A single methionine on one of the target's helices lay at the heart of this site, with side chains from two binder helices gathered around it. The target was a DUF1311 domain-containing protein from Azospirillum, and the binder was a 93-residue minibinder.

Target sequence: MTTRTRTVRWMAGTALLSVTLCATVGTGQAADGPGLAQRVLAQPAEPRPKDCDANMLSLKICAAAEFRQADKALNTAYQAARKEMPDDKARALLLDAQRAWLKYRDAMCEWEGDGLYRDGSMSGLVILNCLTRVTTEQAKALDNAIKP

Starting binder: DPSSEIRDLFQRLKAALSDGNDEQAQSIMARLLFALVRAVRAASEDDESSDESAASRRAWHRDLQQLISAVDGGDLRSFRAAARRLRQRLESD

The two are predicted to dock like this:
Amino acid sequence: MTTRTRTVRWMAGTALLSVTLCATVGTGQAADGPGLAQRVLAQPAEPRPKDCDANMLSLKICAAAEFRQADKALNTAYQAARKEMPDDKARALLLDAQRAWLKYRDAMCEWEGDGLYRDGSMSGLVILNCLTRVTTEQAKALDNAIKP
Amino acid sequence: DPSSEIRDLFQRLKAALSDGNDEQAQSIMARLLFALVRAVRAASEDDESSDESAASRRAWHRDLQQLISAVDGGDLRSFRAAARRLRQRLESD
Repeated sequence: MTTRTRTVRWMAGTALLSVTLCATVGTGQAADGPGLAQRVLAQPAEPRPKDCDANMLSLKICAAAEFRQADKALNTAYQAARKEMPDDKARALLLDAQRAWLKYRDAMCEWEGDGLYRDGSMSGLVILNCLTRVTTEQAKALDNAIKP
Repeated sequence: DPSSEIRDLFQRLKAALSDGNDEQAQSIMARLLFALVRAVRAASEDDESSDESAASRRAWHRDLQQLISAVDGGDLRSFRAAARRLRQRLESD
């Protein structure tokens, strides 16, 4: 009886390729090039300024670092949720939901930055602030979903 | 604490302006904008659908648009005026 569960656990090891979901799913393989969040994450990380409030460039560098930390927290929460799924069907449903949510994140934050607050110099900060906020909220939602 | 963050940012804005540090003043204005946007979002989540609530949301929206334009233009006077009005609306909720 344990050999079938061992085979399923070996197949679940293949699902570790999904651990790169936020890093690789942001590639937009099925869409028109890389999405908003992937374009941000693909930029080289700048050294963290000593004072994030010194000027607008420093503020943007710090805001991008905050988003990278929120994205890392999302990946951790996603992997934890995946680990708690009872079978491959549940893991596939979670993956599908997460992919749809990643597209939602890009659309929502593009709309906030370029739709609502379309003044040029602030658009990037509005986008980064939106990305951090909704990513943090999703990470919390995934963590809450698997709590006893 | 959002109220504490907003007070601290206003004090830092005054200090940056007193020092003549216009680049820092602009970045602090951007920080204040985001703190005020967060406060407006929190207040809007508590709102019921009513004529008074709709009027308040329109007033918040106008003040937010003025703040964004003031940050982009470096217009401190317009920023202070809109930020003070928005802060007063949020505190009187």

That methionine, target Met122, met binder Ala30 and Phe34 from helix 2 and Val71 from helix 3. Elsewhere, target Asp53 formed salt bridges with binder Arg12 and Arg31. All structures and binding effects here were computed, and none was measured.

## Design 1

R12M+S27R+R38V+I68E altered three binder helices. Arg12 had paired with target Asp53, Ser27 had hydrogen-bonded to that aspartate's backbone, Arg38 had grazed target Asn129, and Ile68 had rested on target Tyr117 and Asp119. The binder was predicted to be far looser than the starting design. No reliable complex emerged, so a lost salt bridge, crowding at position 27 and repulsion from Asp119 were all only suspects.

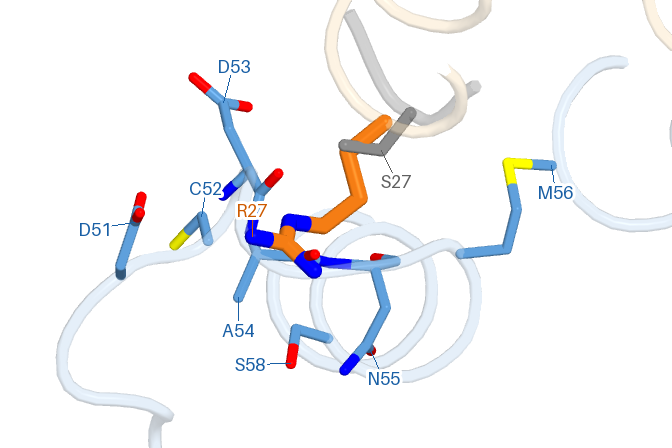
S27R superposed on the earlier pose near target Asp53, Asn55 and Met56, with the old side chain gray, the new one orange and target residues blue. Only one of the repeated predictions is pictured each time, with dashes for its possible hydrogen bonds; the discussion ignores those that don't recur across predictions.

## Design 2

Q24E+F34A changed helix 2, where Gln24 had hydrogen-bonded to target Asp51 and Phe34 had covered target Met122, Leu125, Val126 and Asn129. The pair left a much weaker predicted binder that could not be placed with confidence. An acid facing an acid, the loss of a large hydrophobic group, or both may have been responsible.

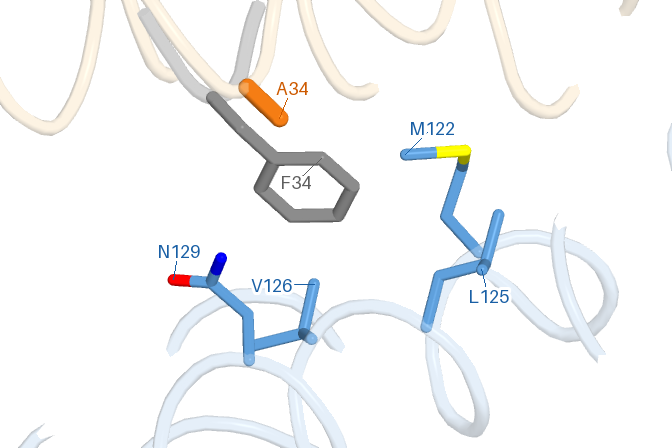
F34A on the earlier pose, with target Met122, Leu125, Val126 and Asn129.

## Design 3

V71I added one carbon to a helix 3 residue touching target Met122. Affinity was expected to stay about where it was. The pose shifted and binder Arg41 came against target Arg133, but isoleucine met the same methionine, apparently doing much the same job as valine.

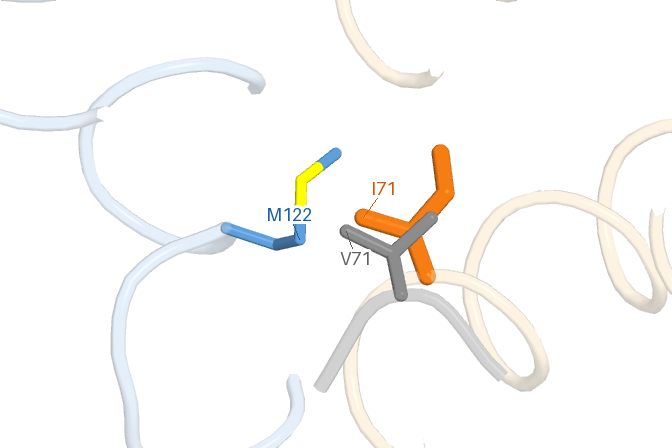
V71I beside target Met122.

## Design 4

S27A removed the hydroxyl bonded to the backbone of target Asp53, from a serine that also touched target Asn55, Met56 and Leu59. The prediction was a better binder, and this became the running best. In a shifted pose, Ala27 sat against Asp53 and Asn55. Perhaps the hydrogen bond had not repaid the cost of burying a polar group in a tight spot.

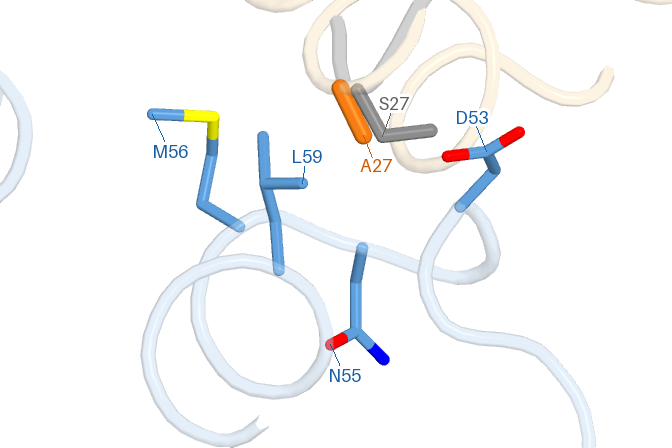
S27A with target Asp53, Asn55, Met56 and Leu59, the old binder superposed on the new pose.

## Design 5

D46S+S49V+D72F replaced two loop residues without lasting target contacts, along with Asp72 on helix 3, which had hydrogen-bonded to the backbone and side chain of target Ser121. The modelled binder was looser than the running best. Phe72 lay against target Asp119 and Ser121 but could not accept those bonds, a plausible cause, although the loop substitutions were not tested separately.

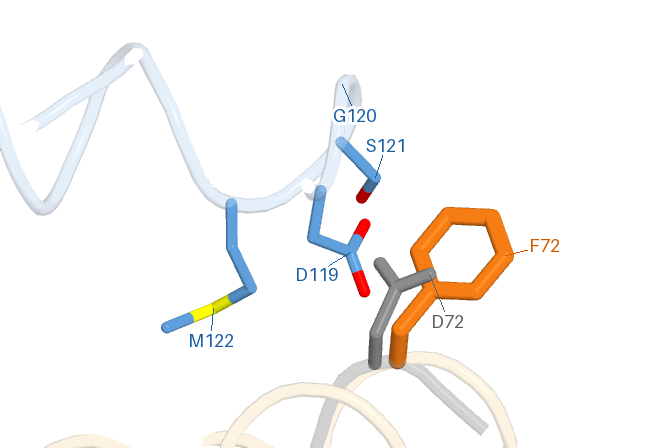
D72F beside target Asp119, Gly120, Ser121 and Met122.

## Design 6

R12V+F34H+I68A+D72S changed the binder's partners for, respectively, target Asp53, the patch around Leu125, the Tyr117 and Met122 pair, and Ser121. It left the binder far weaker in the prediction, without a dependable pose. With polar and hydrophobic contacts altered together, no one substitution could be blamed.

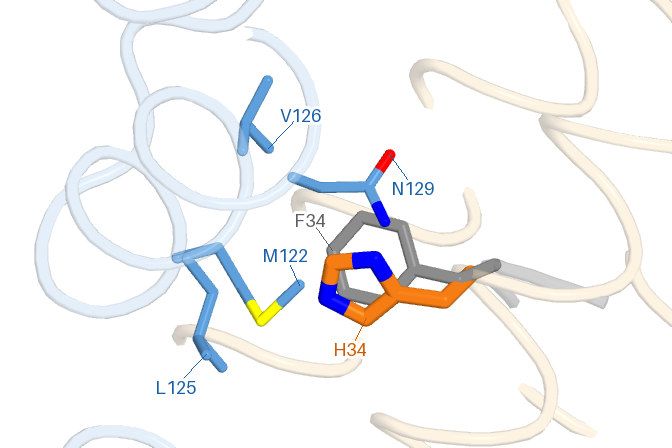
F34H on the earlier pose, facing target Met122, Leu125, Val126 and Asn129.

## Design 7

E23P+Q26A+R41M+D47P replaced Glu23, which touched target Asn55, Gln26, which touched target Met56, and Arg41, which paired with target Glu112. Binder Asp47, in a loop, had no regular partner. Affinity was expected to fall steeply, and the binding mode was unresolved. Proline may have disturbed helix 2, and methionine could not have kept the salt bridge.

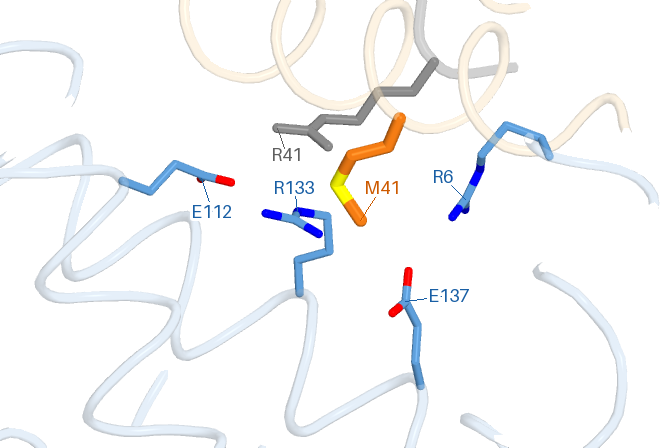
R41M on the earlier pose, near target Glu112 and Arg133.

## Design 8

E23D+V71I+G73E shortened the acid beside target Asn55, enlarged the valine on target Met122 and replaced a helix 3 glycine lacking steady contacts. The computed result was a better binder, and all three substitutions were carried forward. Asp23 and Ile71 kept the same partners and Glu73 found none, so the contacts did not explain the gain.

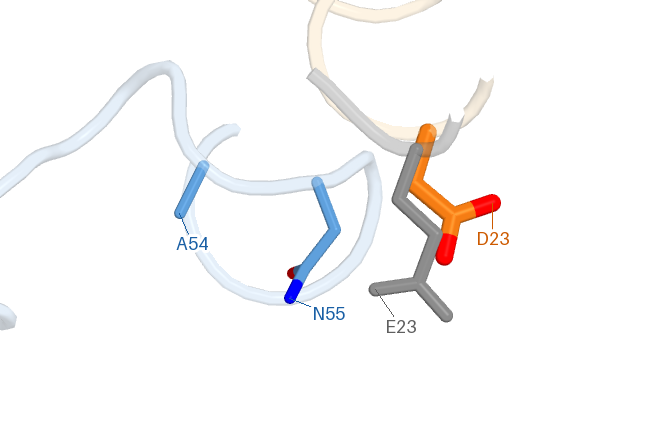
E23D beside target Ala54 and Asn55.

## Design 9

Q24V+I28A+F34Q fell entirely on helix 2. Gln24 had bonded to target Asp51 and Ala54, Ile28 had leaned on target Asp53, and Phe34 had lain over target Leu125, Val126 and Asn129. The binder was predicted to be far looser than the running best, with no convincing placement. Possibly glutamine was too polar for that patch, while valine's side chain could offer Asp51 no hydrogen bond.

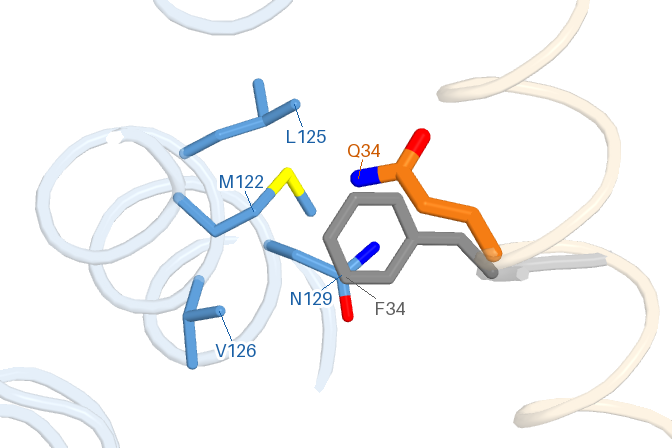
F34Q on the earlier pose, with target Met122, Leu125, Val126 and Asn129.

## Design 10

Q26V replaced the helix 2 glutamine lying against target Met56. It left a weaker predicted binder. Valine still reached Met56, but binder Ala30, Arg41 and Ile68 lost their packing against target Met56, Arg133 and Met122, respectively. A short, beta-branched side chain, less at home in a helix, may have changed how the binder seated.

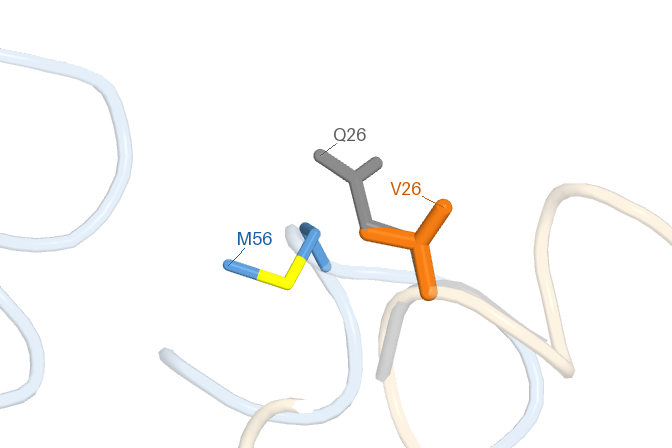
Q26V beside target Met56, the old binder superposed on the new pose.

## Design 11

Q24R+F34L revisited the glutamine bonded to target Asp51 and the ring over target Leu125, Val126 and Asn129. Affinity was expected to increase, and the pair entered the running best. Arg24 formed a salt bridge with Asp51 and kept the backbone bond to target Ala54, while Leu34 preserved the ring's contacts. Binder Leu33 reached target Met122, and binder Val37 met target Tyr117 as binder Gln65 left it. Charge pairing, a closer fit of helix 2, or both could have helped.

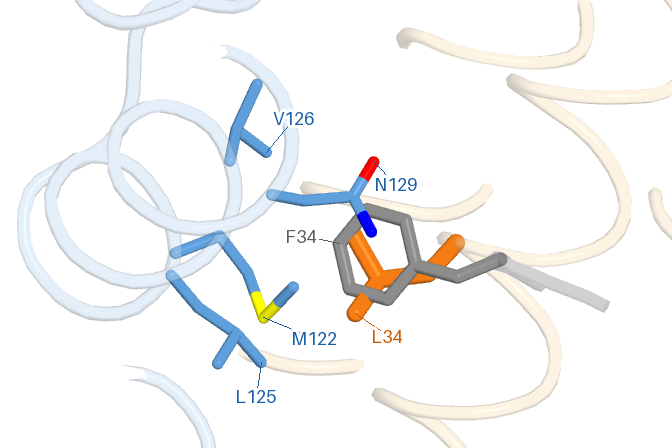
F34L among target Met122, Leu125, Val126 and Asn129.

## Design 12

V37I+L64R+I68T+D93A changed three residues around target Tyr117, of which Ile68 also touched target Met122, plus a terminal residue with no steady partner. The prediction was a better binder, and all four were kept. In a shifted pose, Ile37 and Arg64 lay against Tyr117, and Arg64 hydrogen-bonded to the backbone of target Leu116. Thr68 retained only Met122, which binder Leu34 now also touched. Arginine's ability to pack with its stem and bond with its tip may have contributed, though it was not tested alone.

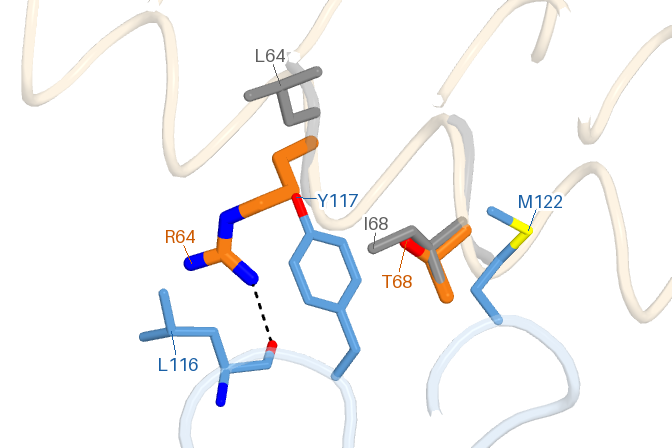
I68T and L64R with target Leu116, Tyr117 and Met122, the old binder superposed on the new pose.

## Design 13

T68M+D72V+L76Q replaced the threonine on target Met122, the aspartate bonded to target Ser121 and a helix 4 leucine without steady contacts. The modelled binder was looser than the running best. Met68 spread across target Tyr117, Asp119 and Met122, but Val72 merely brushed Asp119, and binder Leu34 lost Met122. As with D72F, the missing Ser121 bonds were a likely cost.

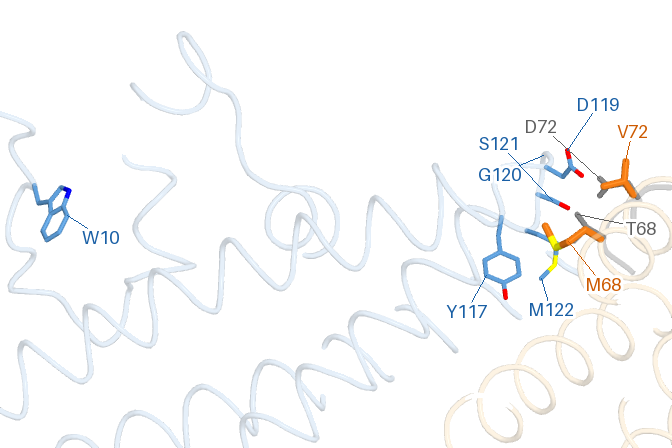
T68M and D72V near target Tyr117, Asp119, Ser121 and Met122.

## Design 14

S3E+N21D put acids on helix 1 and a loop, where neither original residue consistently met the target. It left the binder about equally good in the prediction. Neither acid found a partner, which probably explained the indifference.

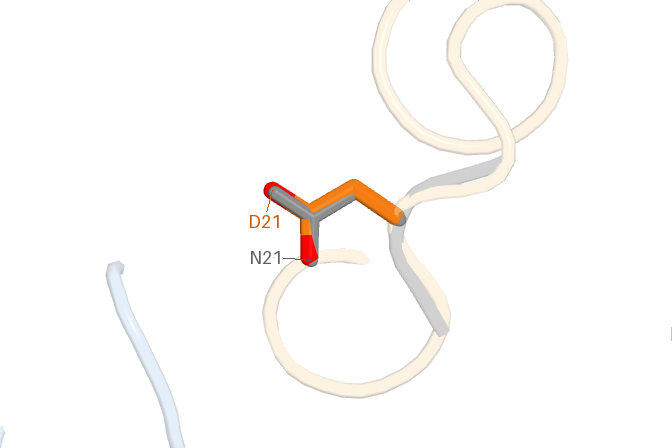
N21D, with no target residue near enough to draw.

## Design 15

A54P+L90I changed binder helices 3 and 4 at positions outside the interface. Affinity was expected to hold roughly steady. Neither new residue engaged the target, and any distortion from proline apparently mattered little to the binding face.

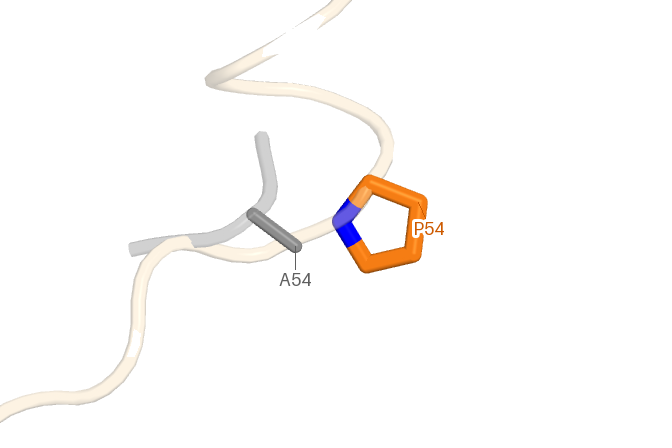
The binder's A54P, with no target residue within drawing range.

## Design 16

A27L+R41K enlarged the alanine against target Asp53 and Asn55 and replaced the arginine paired with target Glu112. The computed result was a far worse binder. The pose shifted, Leu27 lay on target Asn55 and Met56, and binder Asp23, Arg24 and Gln26 lost contacts with target Asn55, Ala54 and Met56, respectively. Lys41 lost the salt bridge yet stayed near the positive charge of target Arg133. Leucine may have wedged the helix off the target loop, but either substitution could have been costly.

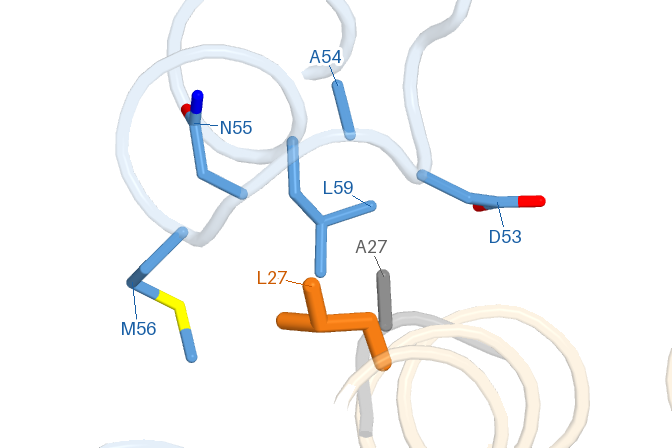
A27L beside target Asp53, Ala54, Asn55, Met56 and Leu59.

## Design 17

A15R+I28L changed a helix 1 alanine with no steady contact and a helix 2 isoleucine that skimmed target Asp53. The binder was predicted to be on par with the running best, which was retained. Arg15 found no partner, and Leu28 sat more fully against Asp53, where a hydrocarbon presumably gained little from an acid.

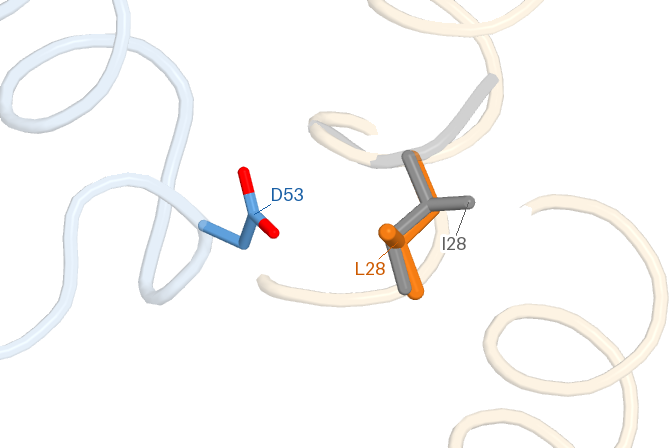
I28L beside target Asp53.

## What the predictions favored

Design 12 was the overall best, predicted to bind far better than the start. It carried E23D+Q24R+S27A+F34L+V37I+L64R+I68T+V71I+G73E+D93A.

Final binder: DPSSEIRDLFQRLKAALSDGNDDRAQAIMARLLLALIRAVRAASEDDESSDESAASRRAWHRDRQQLTSAIDEGDLRSFRAAARRLRQRLESA

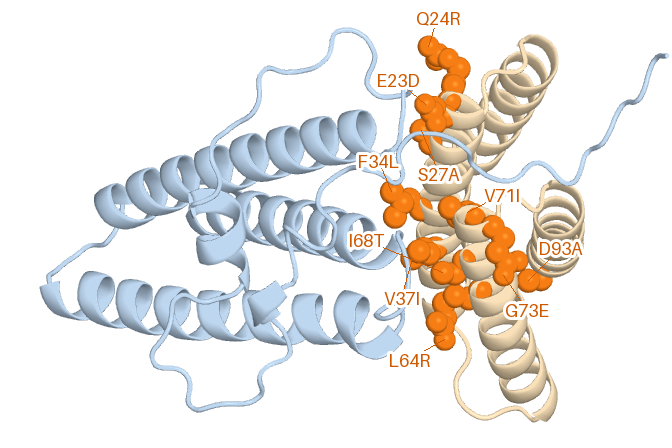
The final complex, with the target pale blue, the binder pale orange and side chains that differ from the start as orange spheres.

The predictions favored a largely hydrophobic center, with binder Ala30, Leu33, Leu34, Thr68 and Ile71 surrounding target Met122. Position 34, which also covered target Leu125 and Val126, accommodated leucine or phenylalanine. Designs with alanine, histidine or glutamine there fared far worse, always alongside other substitutions. Nearby, binder Ile37 and Arg64 covered target Tyr117.

Around this center, the favored partners were polar: binder Arg12 and Arg31 for target Asp53, Arg24 for target Asp51, Arg41 for target Glu112, and Asp72 as a hydrogen-bond acceptor for target Ser121. Much of that evidence came from grouped substitutions. The cleanest preferences were on helix 2, for alanine over serine at 27 and glutamine over valine at 26.

On these predictions, the things to avoid were bulk at binder position 27, a small or polar residue at 34, a hydrophobic residue at 72, and new acids facing target Asp51 or Asp119.